# Editing an antibody Fv against a GntR C-terminal domain-containing protein

The target is a GntR C-terminal domain-containing protein from *Paenalcaligenes hominis*.

Target sequence: MPDAVILGSSPIDLMNARLVLEPAIAATAAMHASTQDIHSMQDLIERGRQAQTPQEWEHWDSALHQRIGDATHNQLLQYFYRVLSVARSQTEWGRLRQQTLNTKNQQLYSEQHAAILQAIQARAPQEAAECMRTHLHTVKRTLIDGIDL

Starting Fv, numbered sequentially along each chain: VH: DVQLQESGPSLVKPSQTLSLTCSVTGDSITSYLWSWIRKFPGNRLEYMGYVSLRGGATYNPSLKSRISITRDTSKNQYYLDLNSVTTEDTATYYCANLDYGYWGQGTLVTVSA VL: DIVLTQSPATLSVTPGNSVSLSCRASQSVNSLVHWYQQKSHESPRLLIKAADTPGSGIPSRFSGSGSGTDFTLSINSVETEDFGMYFCQQQYEYTTTFGGGTKLEIK

This is the structural model for those sequences.
Amino acid sequence: MPDAVILGSSPIDLMNARLVLEPAIAATAAMHASTQDIHSMQDLIERGRQAQTPQEWEHWDSALHQRIGDATHNQLLQYFYRVLSVARSQTEWGRLRQQTLNTKNQQLYSEQHAAILQAIQARAPQEAAECMRTHLHTVKRTLIDGIDL
Amino acid sequence: DVQLQESGPSLVKPSQTLSLTCSVTGDSITSYLWSWIRKFPGNRLEYMGYVSLRGGATYNPSLKSRISITRDTSKNQYYLDLNSVTTEDTATYYCANLDYGYWGQGTLVTVSA
Amino acid sequence: DIVLTQSPATLSVTPGNSVSLSCRASQSVNSLVHWYQQKSHESPRLLIKAADTPGSGIPSRFSGSGSGTDFTLSINSVETEDFGMYFCQQQYEYTTTFGGGTKLEIK
């Protein structure tokens, strides 16, 4: 995919694309994740929970979502996640995260991440997809729509 | 307040295993990720690895064949074992939580015949 | 591994003057650079997190800036207690790395 198209995408386009792709990727990860994949996801969730700055949160959150994509063990799904990661690297996304992240929504996001991992550990694809969808709707409401939780 | 303290031998012979203990007070070690870092003569710092909330460990690839990091939650301690040491392993060893910036005082370990 | 290059290796300064310390990464680390101070026989002390966020209890004369590959620690009006070693750390990759340090000494 051309970098100009990806880097020209708005944060709302990014969130809409994530809502299409990431729930299905989480469901696929629930079917295929190894024990090592699950341990790695847990560590990334904890690093995000302990993040002291929005920039650290963004880093660990992006790493977690990429790790879920990697746990599908499907090279096309992993590639599609990398495209989303490039779009997340845009300055406008970072500014929105810095403006909107606080202790309260960081805690909520971490709880939602834990729920996604629990569904993946339980090998429950439909639950994993629903947990991811719920999480992404929360992110869209707080980051794009400016709604305080 | 969280405090960390390293303990163990100050002198180890080549080919032996270097074993260190980190004692943590002020919070449970199951609440955080806990690392080992070492500082060589000449001020070079090297990250060695960490133990996770679930007790699993992740290591710097450069040390992977020689290193073990474990914990004992009943003692609120975690441990470093470094096998087959050489004089190049002479360093000050620190336990730390790098996310919150908690560091122990460090312990100098010399590897010498 | 991501290599962090700190310059200068030694910086001599008269108290009251301001200084800047450089940390350059071999590849982009976004804003995931942390700065530490280490005085003789002490443990490292976190000064700045994520390029520009002061740690708890850090005097306002310390500030940080940068993103990508180039990062700066600034000390306005250096005090005698500020002399010692300064390290940068990247936490962008799983295997974190540290810079070689800058020694801040009295001129």

All structures and binding changes described here are computed predictions, and none has been measured.

## Step 1: heavy S52N and light T53Q

Heavy Ser52, which grazes target Asp43, becomes asparagine, and light Thr53, which rests on target Thr53, becomes glutamine. The pair is expected to reduce affinity, so the starting design stays. Heavy Asn52 gains a hydrogen bond to target Asp43 and light Gln53 keeps its packing, which leaves the decline unexplained.

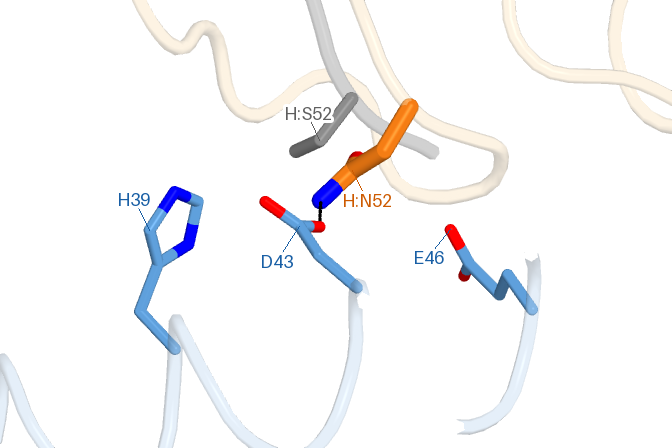
Heavy S52N, with the old side chain in gray, the new one in orange, and target His39, Asp43 and Glu46 in blue. Dashes in these pictures mark polar contacts in a single prediction; the text goes by what most predictions agree on, which may be fewer bonds.

## Step 2: heavy S52Y and light Q91L

Heavy Ser52, beside target Asp43, now becomes tyrosine, while leucine replaces light Gln91, which lies against target Trp60. The variant is predicted to bind far more weakly and is dropped. No reliable pose emerges; tyrosine may be too bulky, or light position 91 may need a polar group.

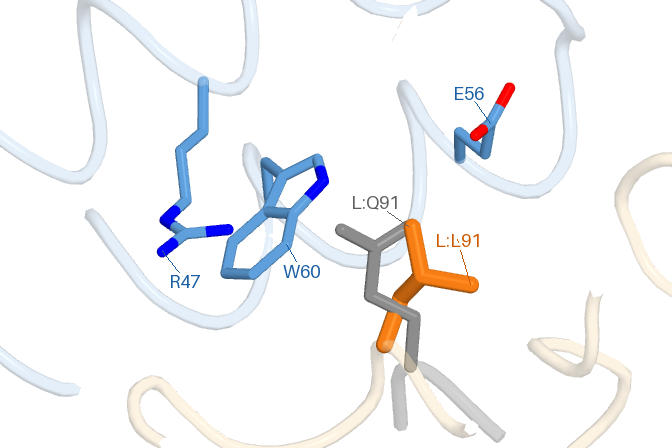
Light Q91L with target Arg47, Glu56 and Trp60.

## Step 3: heavy Y32W and heavy T58S

Tryptophan replaces heavy Tyr32, which contacts target Gln50, and serine replaces heavy Thr58, which only brushes target Asp43. A large reduction in affinity is expected, and neither edit is kept. The complex cannot be modelled with confidence. The larger ring may fit poorly, although the serine could also contribute.

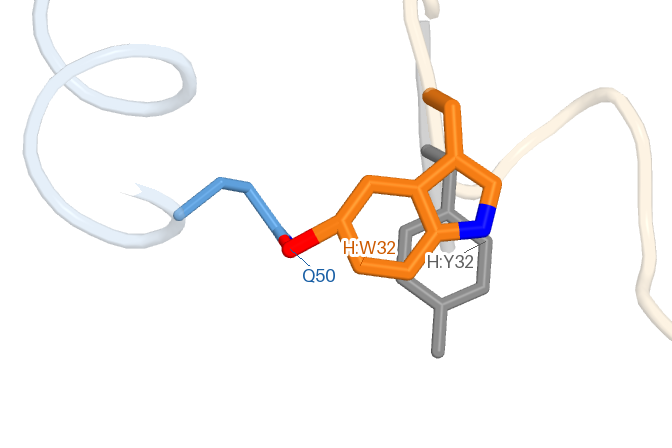
Heavy Y32W with target Gln50.

## Step 4: heavy D99V and light S31V

Heavy Asp99 forms a salt bridge with target Arg47, and light Ser31 sits against target Gln55. With valine at both positions, the Fv is predicted to bind much more weakly, and the starting design stands. The pose is uncertain, but branched, nonpolar side chains plausibly suit these polar surroundings badly.

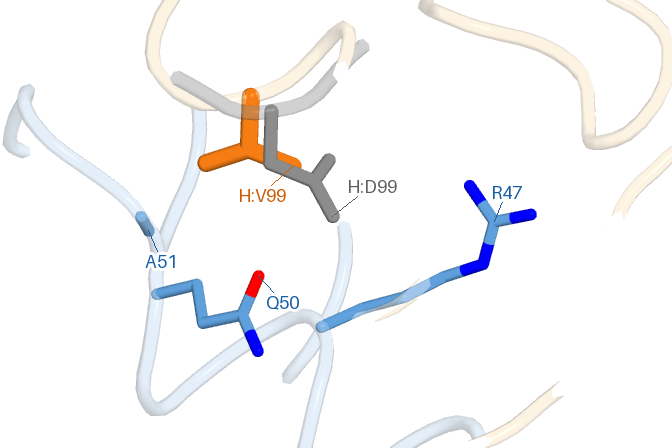
Heavy D99V with target Arg47, Gln50 and Ala51.

## Step 5: heavy D99Q and light L32G

Heavy Asp99, the partner of target Arg47, becomes glutamine, and light Leu32, which covers target Glu56 and His59, becomes glycine. These edits are expected to reduce affinity sharply and are discarded. Without a dependable pose, the cause is conjecture: glycine removes a packing surface, and the longer glutamine may crowd its site.

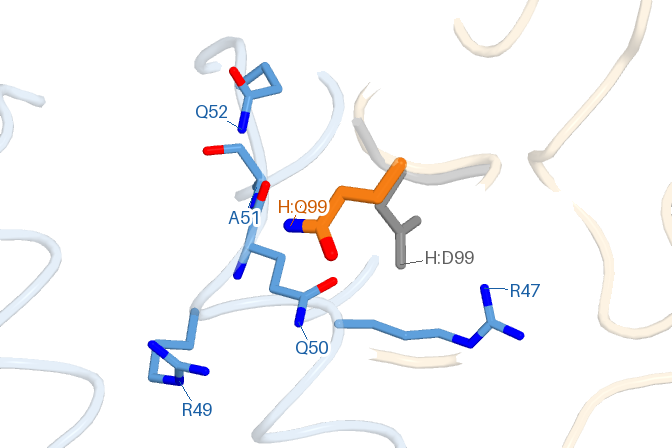
Heavy D99Q, laid onto the earlier design's pose, with target Arg47, Arg49, Gln50, Ala51 and Gln52.

## Step 6: heavy Y50W and light K49Y

Heavy Tyr50, which packs and hydrogen-bonds with target Asp43, becomes tryptophan. Light Lys49, a framework residue that touches target Gln52 and forms a salt bridge with target Glu56, becomes tyrosine. Predicted binding is far weaker, so both edits are set aside. The Fv has no clear placement, perhaps because the two target carboxylates lose a hydroxyl and a positive charge that complement them.

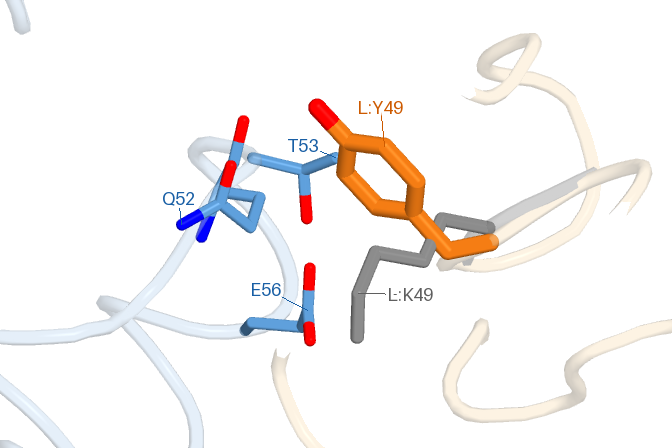
Light K49Y, laid onto the earlier design's pose, with target Gln52, Thr53 and Glu56.

## Step 7: heavy Y50N and light Y92G

Asparagine replaces heavy Tyr50 at target Asp43. Glycine replaces light Tyr92, which holds target His59 through packing and a backbone hydrogen bond. The variant is predicted to bind much more weakly and is not retained. Its contacts cannot be assigned, but losing either ring could leave a gap, and glycine may loosen CDR-L3.

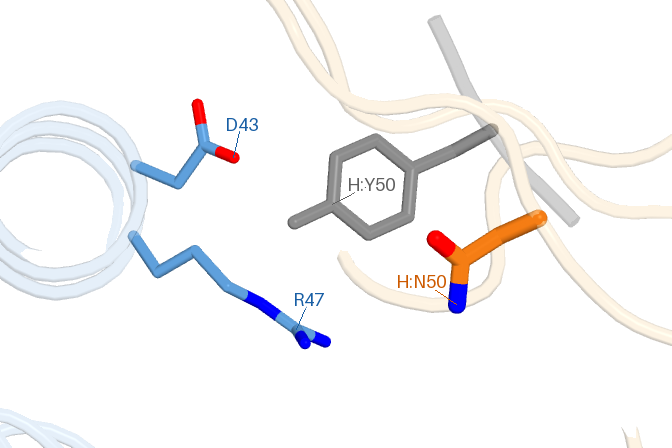
Heavy Y50N with target Asp43 and Arg47.

## Step 8: heavy R54S and light Q91E

Heavy Arg54, which leans on target Gln42, becomes serine, and light Gln91, against target Trp60, becomes glutamate. Together they are expected to enhance affinity, making this the best design so far.

Heavy Ser54 only skims target His39 and Gln42. Light Glu91 keeps the packing on target Trp60, adds a hydrogen bond to it and touches target Glu56, while light Ala50 reaches target Gln55. Heavy Asp99 loses its salt bridge and meets target Gln50. The new hydrogen bond may outweigh the strain of having both light Glu91 and heavy Asp99 near the negative target Glu56, though neither edit is tested alone.

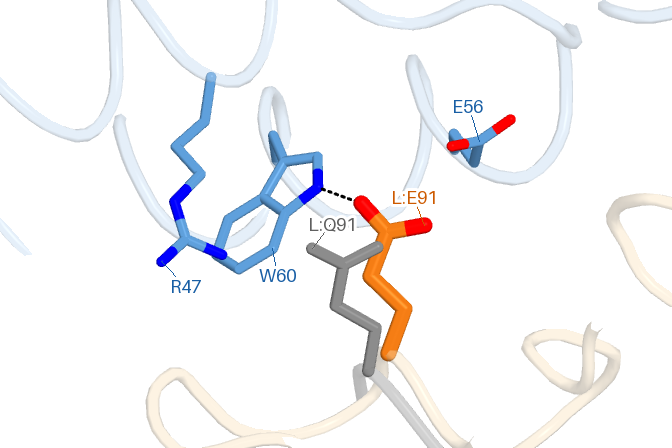
Light Q91E with target Arg47, Glu56 and Trp60.

## Step 9: heavy Y32K and light Y94T

Lysine replaces heavy Tyr32, now in only faint contact with target Gln50, and threonine replaces light Tyr94, which lies on target Leu44 and Trp60. The Fv is predicted to bind more tightly, and both edits carry forward. Heavy Lys32 remains peripheral. Light Thr94 packs against target Arg47 and Trp60 and makes a backbone hydrogen bond with that arginine, suggesting that a smaller residue lets the loop settle closer. The lysine may also contribute.

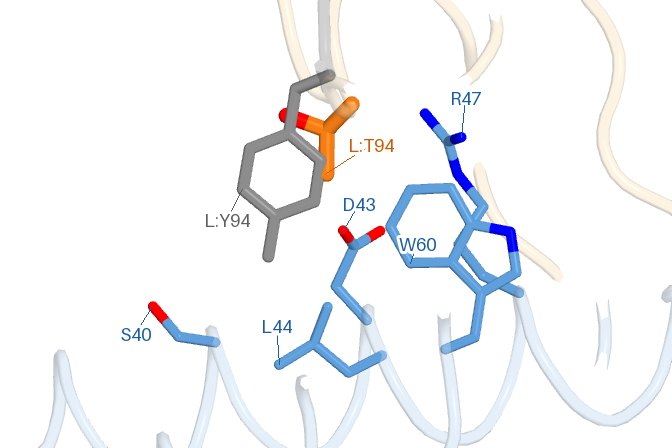
Light Y94T with target Ser40, Asp43, Leu44, Arg47 and Trp60.

## Step 10: light H34N and light Y92S

Light His34, against target Glu56, becomes asparagine, and light Tyr92, against target His59, becomes serine. Affinity is expected to fall steeply, so the step 9 design stays. Light Asn34 has no stable target contact, and light Ser92 keeps the backbone hydrogen bond but loses the packing. Light Glu91 also lets go of target Trp60, which suggests that one or both replaced rings help to position it.

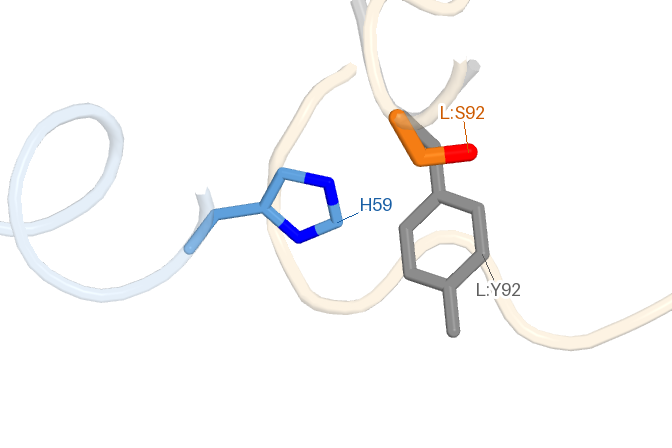
Light Y92S with target His59.

## Step 11: light E93M and light T94Q

Methionine replaces light Glu93, at the edge of target Trp60, and glutamine replaces light Thr94, which engages target Arg47 and Trp60. Much weaker binding is predicted, and the edits are rejected. No trustworthy pose is available. Glutamine may not fit as the compact threonine does, or losing the neighboring charge may disturb the loop.

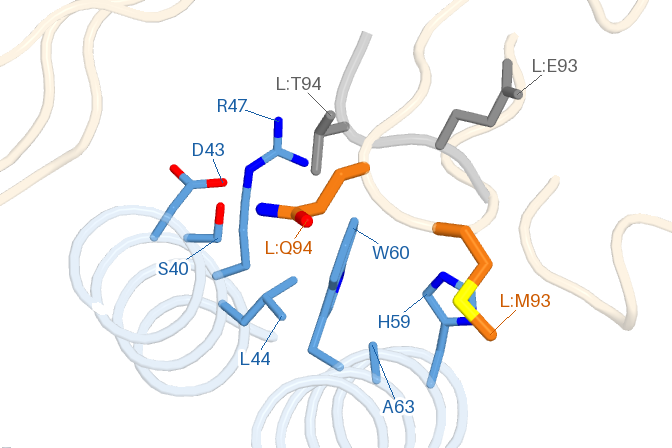
Light T94Q and E93M, laid onto the earlier design's pose, with target residues including Leu44, Arg47, His59 and Trp60.

## Step 12: heavy G56A and light S31N

Heavy Gly56, which has no consistent target contact, becomes alanine, and light Ser31, next to target Gln55, becomes asparagine. The pair is expected to reduce affinity greatly and is left behind. The binding geometry is unresolved; CDR-H2 may need glycine's flexibility, or light position 31 may have little room beyond serine.

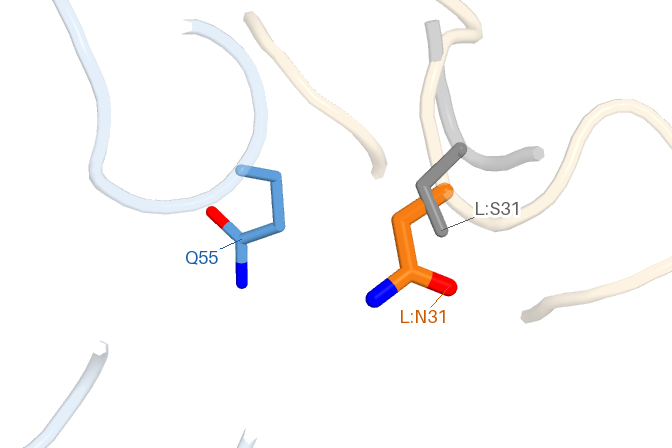
Light S31N with target Gln55.

## Step 13: heavy L33G and heavy L53G

Heavy Leu33 rests on target Arg47 and Gln50. Heavy Leu53 rests on target Glu46 and Gln50, with a backbone hydrogen bond to the glutamate. With both changed to glycine, the Fv is predicted to bind far more weakly, and the best design so far is unchanged. The pose shifts: heavy Gly33 makes no lasting contact, and heavy Gly53 forms a backbone hydrogen bond with target Arg47. One or both leucines probably seat the heavy chain on this helix.

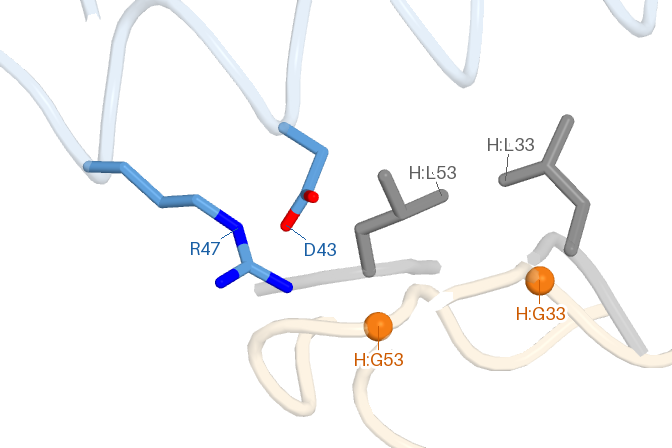
Heavy L53G and L33G with target Asp43 and Arg47, the old binder laid onto the new pose.

## Step 14: light D52E and light Y92R

Light Asp52, which just reaches target Gln55, becomes glutamate, and light Tyr92, on target His59, becomes arginine. The edits are expected to reduce affinity and are not adopted. Light Glu52 grazes target Gln55 and Gln98, while light Arg92 preserves both the packing and the backbone hydrogen bond. The contacts do not explain the loss, though an aromatic ring may suit the histidine better.

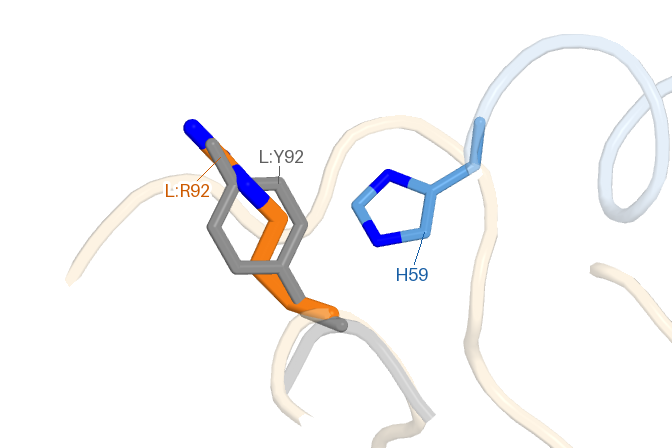
Light Y92R with target His59.

## Step 15: heavy S54H and heavy D99S

Heavy Ser54, by now hydrogen-bonded to target Glu46, becomes histidine. Heavy Asp99, which touches target Gln50 and lies near target Glu56, becomes serine. Tighter binding is predicted, and both edits are kept.

Heavy His54 packs against target His39 and Gln42 and hydrogen-bonds to target Asp43. Heavy Ser99 keeps its packing without the repulsive charge. Heavy Lys32 and Tyr100 settle onto target Gln50, and heavy Tyr50 shifts its packing from target Arg47 to Asp43. Meanwhile, heavy Ser31 loses a backbone hydrogen bond to target Gln50, and light Lys49 leaves target Gln52. Fuller helix coverage, reduced repulsion or both may account for the gain.

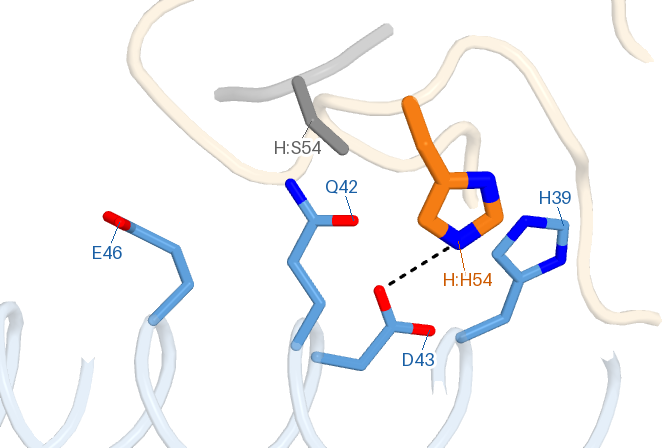
Heavy S54H with target His39, Gln42, Asp43 and Glu46.

## Heavy Y32K, R54H and D99S with light Q91E and Y94T

The best design overall combines steps 8, 9 and 15. It has a confidently modelled interface and is predicted to bind far more tightly than the starting Fv.

Final sequence: VH: DVQLQESGPSLVKPSQTLSLTCSVTGDSITSKLWSWIRKFPGNRLEYMGYVSLHGGATYNPSLKSRISITRDTSKNQYYLDLNSVTTEDTATYYCANLSYGYWGQGTLVTVSA VL: DIVLTQSPATLSVTPGNSVSLSCRASQSVNSLVHWYQQKSHESPRLLIKAADTPGSGIPSRFSGSGSGTDFTLSINSVETEDFGMYFCQQEYETTTTFGGGTKLEIK

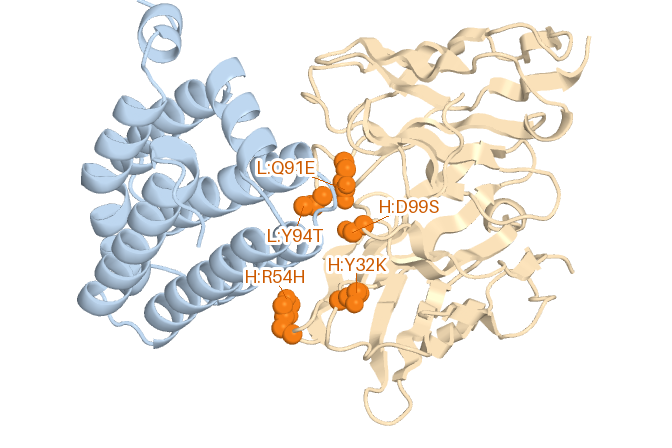
The whole final complex, with the target in pale blue, the binder in pale orange and side chains that differ from the start as orange spheres.

Along the target helix from His39 to Gln50, the predictions favor substantial heavy-chain side chains: Leu33 and Leu53 for packing around target Glu46 and Arg47, and the polar rings of Tyr50 and His54, which join the small Ser52 in hydrogen-bonding target Asp43. A small, neutral serine at heavy position 99 appears to suit target Gln50, which heavy Lys32, Asn97 and Tyr100 also contact.

On the light chain, they favor complementary charges, with Lys49 pairing with target Glu56, and Glu91 lying on target Trp60 and finally pairing with target Arg47 despite the nearby like charge. They also favor light Leu32, His34 and Tyr92 over target Glu56 and His59, and a compact threonine at light position 94.

Because every step pairs two edits, these preferences remain inferences. The predictions argue against trimming the packing leucines or light Tyr92, enlarging heavy Ser52 or light Ser31, and putting nonpolar side chains at heavy position 99 or light position 91.